A nanobody against Paracoccus RecA

The target is the recombinase RecA from Paracoccus, or possibly one domain of it: MKIFVNSGSTATITATRDIVSGELVAEGALVGFAQADAAEGDLVAIVTEGVFQVDVLTATDVELGDVIYLDAGSLTTDATDTVRAGVAYSAGTSDGVTATVNVKINT

The starting design is a nanobody of 116 residues: QVQLVESGGGLVQPRGSLRLSCAASGFSSNYYTISWYRQAPGKEREMVSTINLGSGRTNYSDSVKGRFTISRDNAKNTVYLHMNSLKPEDTAVYYCNAKRGLVNPWGQGTQVTVSS

The two are predicted to dock like this:
Amino acid sequence: MKIFVNSGSTATITATRDIVSGELVAEGALVGFAQADAAEGDLVAIVTEGVFQVDVLTATDVELGDVIYLDAGSLTTDATDTVRAGVAYSAGTSDGVTATVNVKINT
Amino acid sequence: QVQLVESGGGLVQPRGSLRLSCAASGFSSNYYTISWYRQAPGKEREMVSTINLGSGRTNYSDSVKGRFTISRDNAKNTVYLHMNSLKPEDTAVYYCNAKRGLVNPWGQGTQVTVSS
């Protein structure tokens, strides 16, 4: 199959800033968890598929299927000035500021 | 090593004001989220406020919204919690936390006591 490249589970990007392992980063509309630390200008692999347990900034509870957004390294339910990160793959109870949620990225 | 040192706690009268500081060292970028938590005797630790150092976005718990303000000083690598209209219910140890990826350090805490 001449058009198949790979499964798309990871991508290699050029870091535009320093990156810390486990940080969620955006490359345009694509988000991914960094697999290693990287300096600006280095290549770094990011994981672009999967469900990840993360803290989400939200004053209200999160329901399965709610859209989750990336705001400069933090996850939030507020779409304002953010990049879409994915959807909630589990419900999560908010303590008034955060909820722990399983998030499926790039969906 | 990323390190956080809280300061500015003390004894204050009801309806008084206090400013807490969280001094950060070892940060190389603005991609951290800095949070204030508090824990009163016999209660679970609770998040009070957070600021995203990259975007400047702030969030507040309902119990402090309108009374507390979180801010940052660009030159000093310091995050402040400005506490106004203090109540006896605000009495707690206040902790600063930073989070970025797998990095998640805590400060040692500073005591705030609100009593007449």

Both chains are numbered sequentially, with no antibody numbering scheme. Every structure and binding effect described here is computed, and none is measured.

The nanobody sits on a largely loop-built site rich in acidic residues. In CDR1, S28 hydrogen-bonds to target D18, and Y31 rests against target R17 and A72. In CDR2, N52 and S55 hydrogen-bond to the target loop running from D71 to S74, while R57 forms salt bridges with target D71 and D78. In CDR3, K99 pairs with target D55, R100 pairs with target D18 and E23, and L102 lies along target S21 and G22. Framework M47 covers target V97 and T98. Each step makes replacements in the parent sequence, the best design so far.

Step 1. The replacement under evaluation is G101K, and the resulting binder is predicted to be far looser than the parent sequence. In CDR3, G101 only grazes target S21, G22 and E23. Lysine might seem to suit the nearby glutamate, but the variant cannot be placed reliably. The loop may need glycine's small size or backbone freedom.

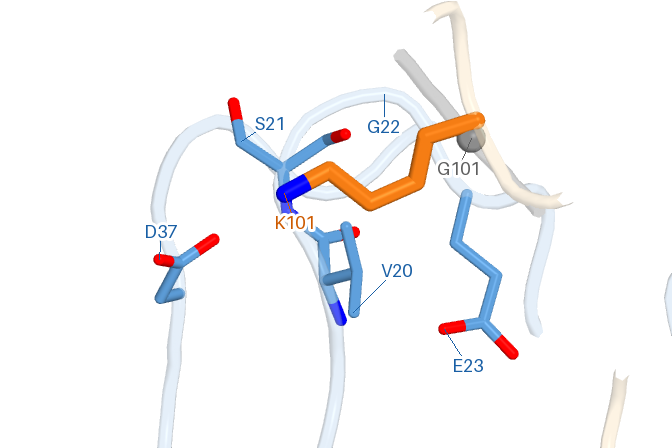
G101K laid onto the parent's pose near target S21, G22 and E23, with the old side chain gray, the new one orange and target residues blue. Here and below, any dashes link polar atoms that lie close in one sampled model; the text counts only contacts that most of the models share.

Step 2. In the computational screen, R57N is predicted to weaken binding greatly. Binder R57 bridges target D71 and D78 and hydrogen-bonds to the backbone of target T80. Asparagine is shorter and neutral, and no dependable pose emerges, which suggests that this acidic patch needs reach, positive charge or both.

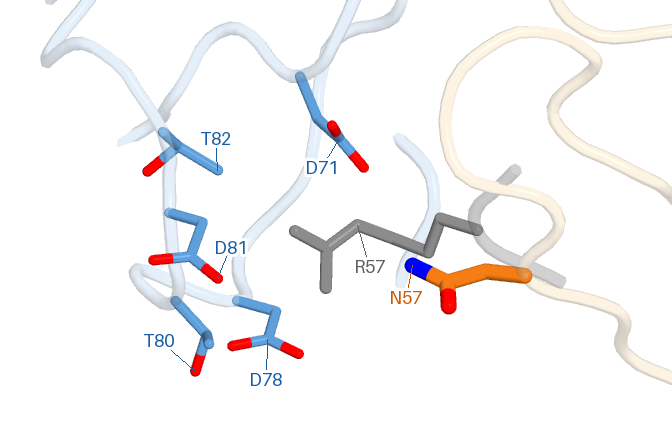
R57N beside target D71, D78 and T80.

Step 3. Variant G101N has a lower predicted affinity than the parent sequence. Like glycine, the asparagine only brushes the target, here at G22, E23 and D55. The pose shifts: binder Y31, T33 and Y37 gain contacts, but binder S28 loses its hydrogen bond to target D18, and binder M47 leaves target T98. As with lysine, a side chain here seems to disturb the fit.

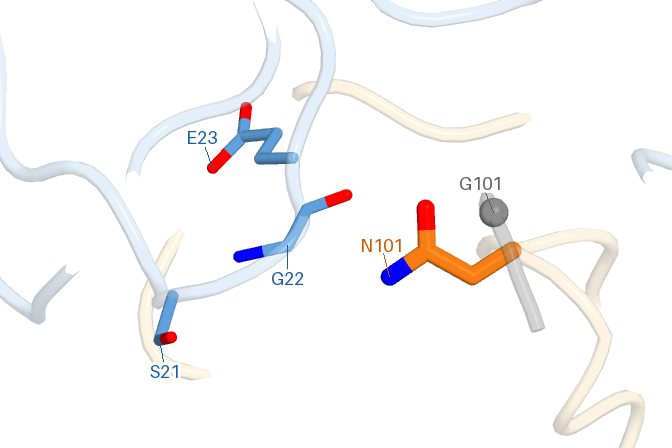
G101N near target S21, G22 and E23, with the old binder laid onto the new pose.

Step 4. T50W is expected to impair binding. In CDR2, T50 hardly reaches target L57 and V97, whereas tryptophan presses against both. The binder shifts, gaining backbone hydrogen bonds at target A72 and S74 but losing the same S28 and M47 contacts as in step 3. The ring suits these hydrophobic neighbours chemically, yet may be too bulky for the original seating.

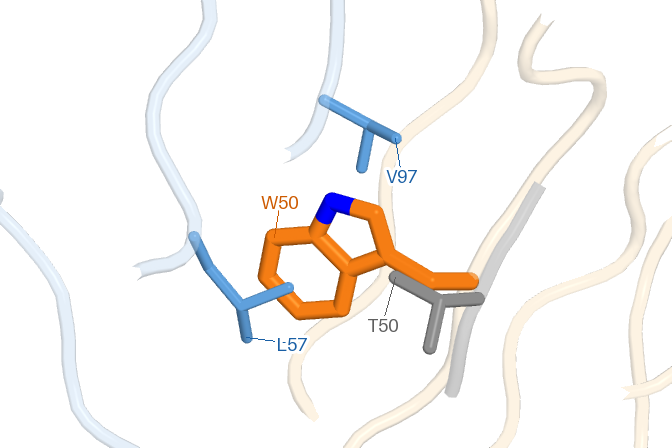
T50W beside target L57 and V97.

Step 5. With S28A/L102M in place, predicted binding falls. Binder A28 touches target D18 without serine's hydrogen bond. Binder M102 reaches target F33, and its backbone hydrogen bond moves from target S21 to G22. In the shifted pose, binder R100 loses its salt bridge and backbone hydrogen bond to target D18. That may be the main cost, although neither replacement can be singled out.

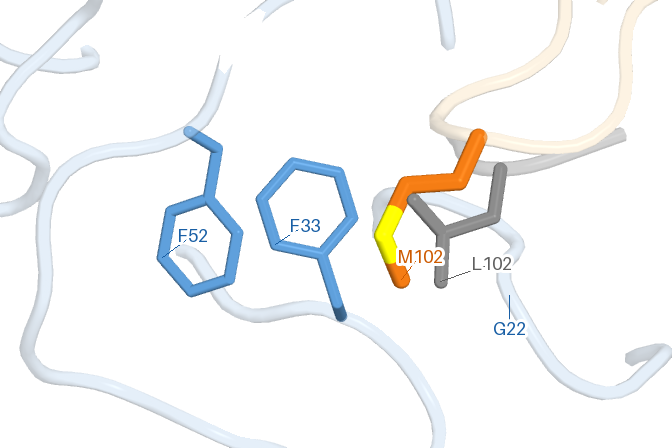
L102M near target G22 and F33, with the old binder laid onto the new pose.

Step 6. Relative to the parent sequence, Y31R/G54S makes a much poorer binder in the prediction. Binder Y31 lies against target R17 and A72, and G54 in CDR2 skims target A72. The variant has no trustworthy pose. Arginine could be repelled by target R17, or serine could strain the CDR2 turn; the pair leaves this open.

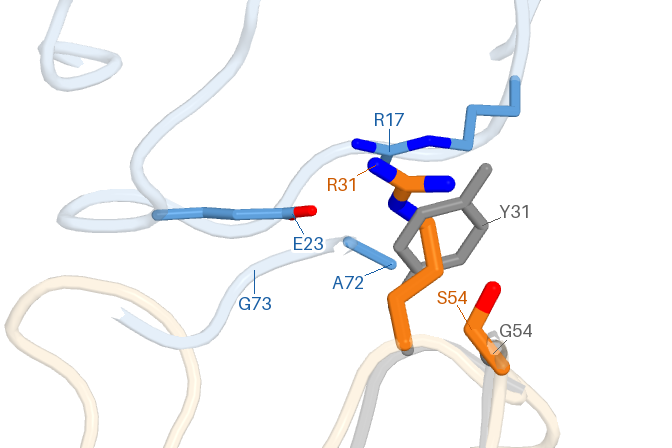
Y31R/G54S near target R17, A72 and G73.

Step 7. The replacement examined is N52D, and the resulting binder is predicted to be tighter. Binder N52 hydrogen-bonds to target S74 and to the backbone of target D71 and A72. Aspartate keeps the S74 bond and engages the backbone of A72, G73 and S74, while binder Y31 gains a hydrogen bond to target R17. A carboxylate is well suited to accepting bonds from a loop's backbone NH groups, which plausibly outweighs the like charge of nearby target D71. N52D enters the parent sequence.

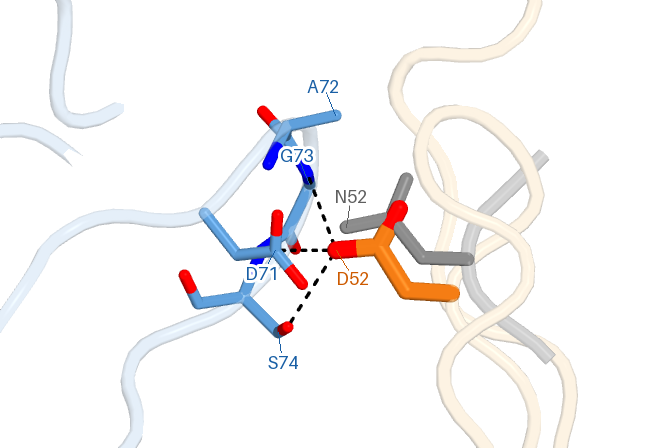
N52D beside target D71, A72, G73 and S74.

Step 8. The computation has Y31E/G101N weakening binding severely. Glutamate might pair with target R17, but it removes the binder's ring from R17 and A72, and the complex is no longer modelled with confidence. G101N, beside target S21 to E23, was already unfavorable alone, so the share due to Y31E is uncertain.

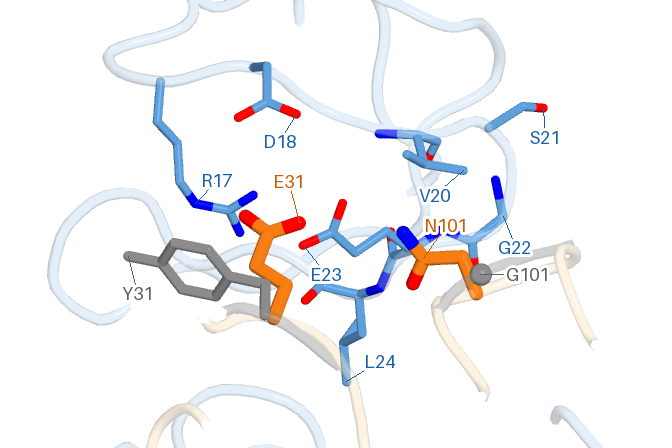
Y31E/G101N laid onto the parent's pose near target R17, S21, G22 and E23.

Step 9. For variant G54F/L102W, computed affinity drops far below that of the parent sequence. Binder G54 sits just off target A72, and binder L102 lies against target S21, joined to it by a backbone hydrogen bond. With large rings at both sites, no credible pose is found. Crowding at either is a possible cause.

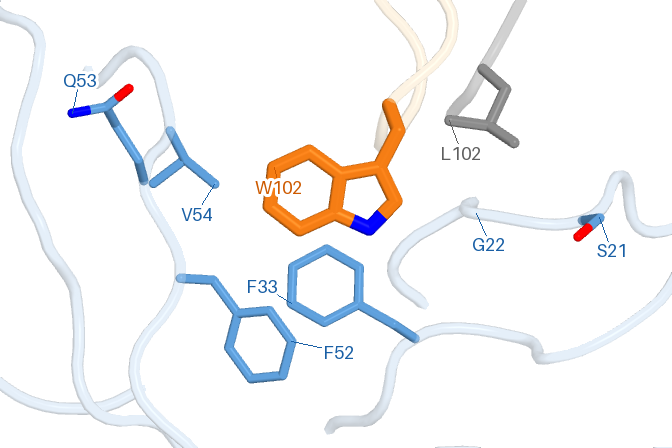
L102W near target S21, G22 and F33.

Step 10. S28L/V103I is predicted to improve binding. Binder L28 gives up serine's hydrogen bond to target D18 and makes no lasting contact. In CDR3, I103 rests on target V20 as valine did, and binder D52 trades contact with target G73 for D71. The larger isoleucine may cover V20 better, but the contacts do not clearly explain the gain or apportion it. Both replacements are carried forward.

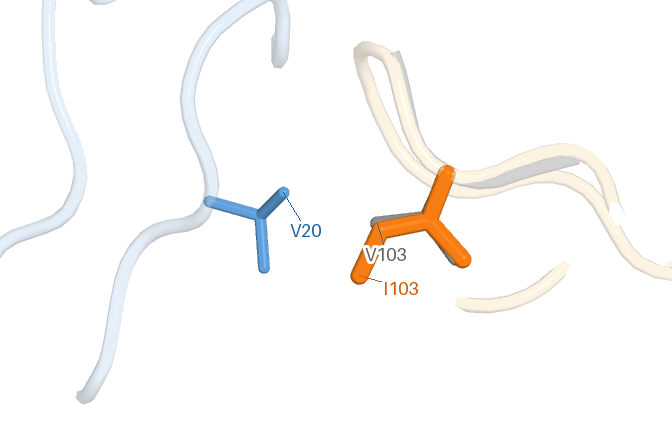
V103I beside target V20.

Step 11. With Y31F/R57K in place, modelled binding falls steeply, and the pose becomes uncertain. Phenylalanine keeps the ring that meets target R17 and A72 but lacks the hydroxyl. Lysine keeps the charge but lacks the broad guanidinium with which binder R57 engages target D71, D78 and T80. Either loss could matter.

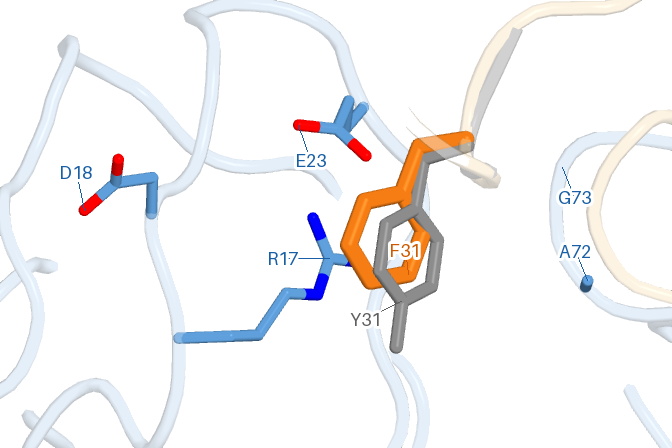
Y31F laid onto the parent's pose near target R17 and A72.

Step 12. Relative to the parent sequence, D52N/R100K is expected to make a far poorer binder. Binder N52 hydrogen-bonds to target D71 and S74 but gives up aspartate's bonds to the backbone from A72 to S74. Binder K100 still lies against target V20 and E23, yet lacks arginine's salt bridge to E23 and its bond to the D18 backbone. Step 7 suggests that the reversion contributes; the cost of lysine is not isolated.

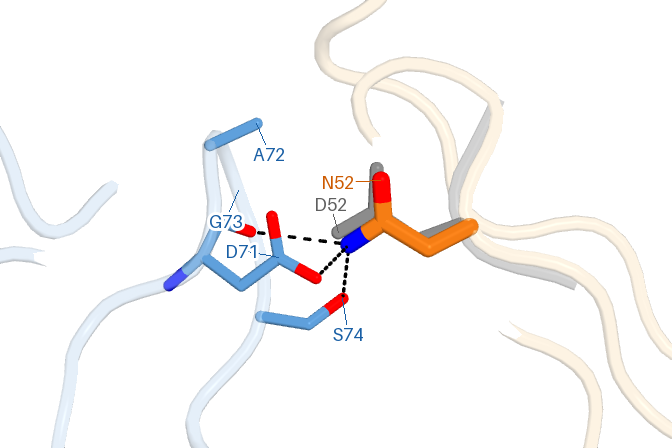
D52N beside target D71, A72, G73 and S74.

Step 13. The pair assessed is Y31R/D52L, and the resulting binder is predicted to be much looser. Leucine cannot form the side-chain hydrogen bonds that binder D52 makes to the target loop from A72 to S74, and arginine again puts a positive charge near target R17. The variant has no convincing pose, and either replacement could be responsible.

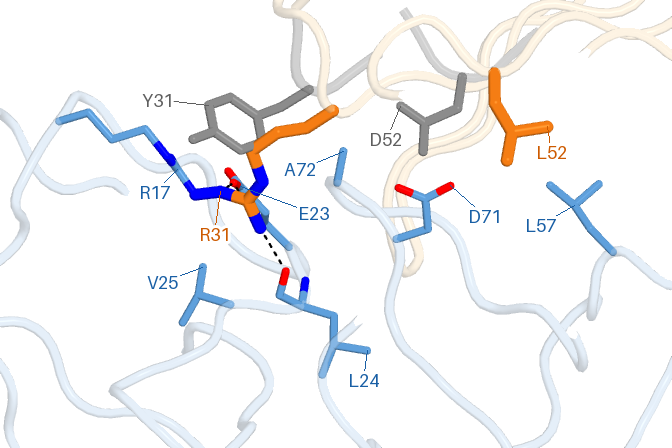
Y31R/D52L near target R17, D71 and A72.

Step 14. In the screen, S55G/L102V is predicted to weaken binding sharply. Glycine removes the hydroxyl that links binder S55 to target D71, and valine shortens the side chain lying against target S21. The binder's placement becomes unreliable, and the two effects cannot be separated.

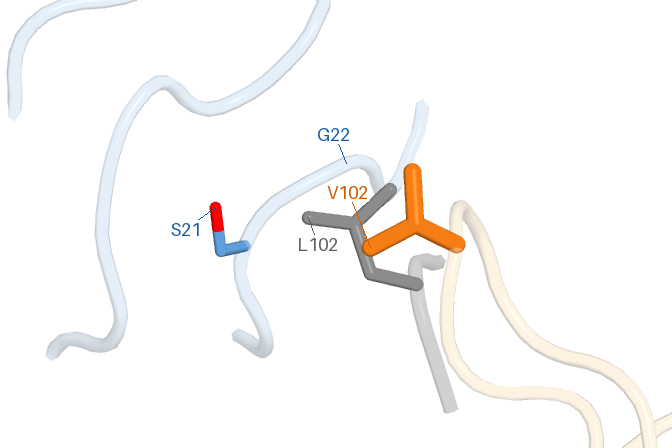
L102V laid onto the parent's pose beside target S21 and G22.

Step 15. Variant Y31F shows a large decrease in predicted affinity, with no well-defined pose. Loss of the hydroxyl is thus sufficient by itself, so step 11 says little about R57K. In this parent sequence, binder Y31 simply rests against target R17 and A72, which does not explain such sensitivity. The hydrogen bond to R17 seen in step 7 hints at a polar role.

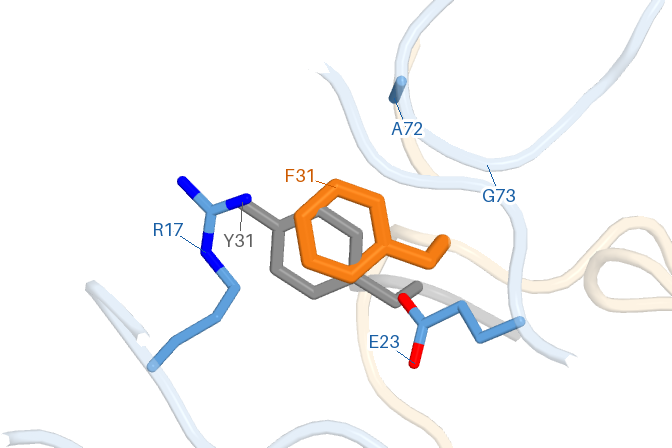
Y31F near target R17, E23 and A72.

Step 16. L53M/T58S is expected to improve binding. Neither CDR2 position makes sustained contact with the target before or after. Elsewhere, binder L28 settles against target D18, binder S29 hydrogen-bonds to it, and binder T33 rests on target S74, while contacts with target D71, V97 and T98 are lost from binder D52, T50 and M47, respectively. The effect is presumably indirect and cannot be assigned to either replacement. Both are kept.

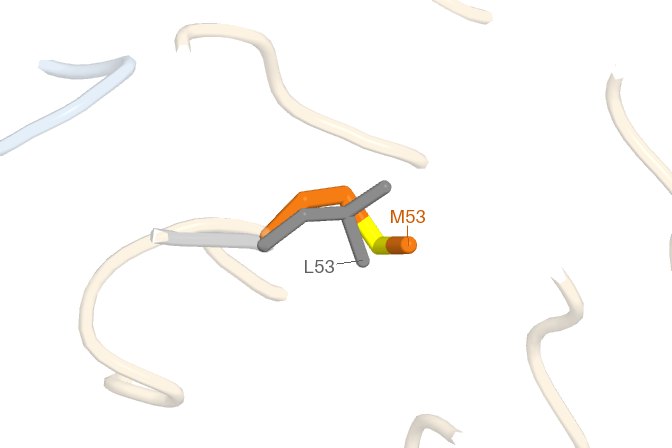
L53M, with no target residue close enough to be drawn.

The best design overall carries S28L/N52D/L53M/T58S/V103I. It is predicted to bind far better than the starting design, and its interface is modelled with confidence.

Its sequence is: QVQLVESGGGLVQPRGSLRLSCAASGFLSNYYTISWYRQAPGKEREMVSTIDMGSGRSNYSDSVKGRFTISRDNAKNTVYLHMNSLKPEDTAVYYCNAKRGLINPWGQGTQVTVSS

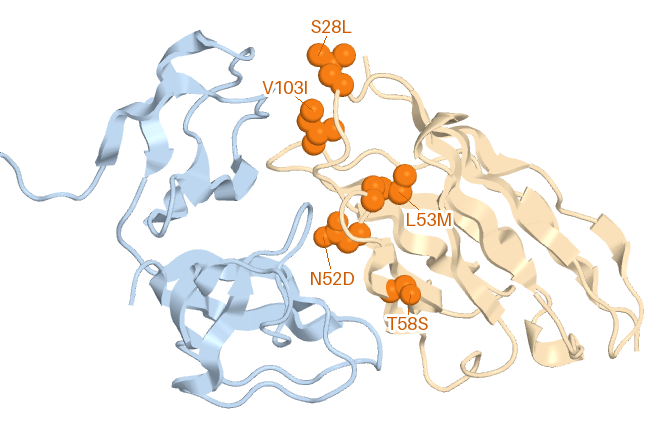
The whole final complex, with the target pale blue, the binder pale orange and the side chains that differ from the start as orange spheres.

For this target, the predictions favor a binder that combines positive charge over the acidic patches with a close hydrogen-bonding fit to the target loop from D71 to S74. Aspartate at binder position 52 serves that loop better than asparagine, supported by the hydroxyl of binder S55. Arginine is favored at binder 57, facing target D71 and D78. Binder R100 engages target D18 and E23, and binder K99 pairs with target D55, although neither is tested alone. Binder 31 calls for tyrosine, hydroxyl included, against target R17 and A72.

The favored hydrophobic contacts are moderate in size, with binder L102 along target S21 and G22 and binder I103 on target V20. The predictions argue against lysine or asparagine in place of binder G101, and against tryptophan at binder 50. More tentatively, since the evidence comes from paired replacements, they favor leaving binder G54 and L102 as they are. Above all, they disfavor extra local contact that comes at the price of shifting the whole binder.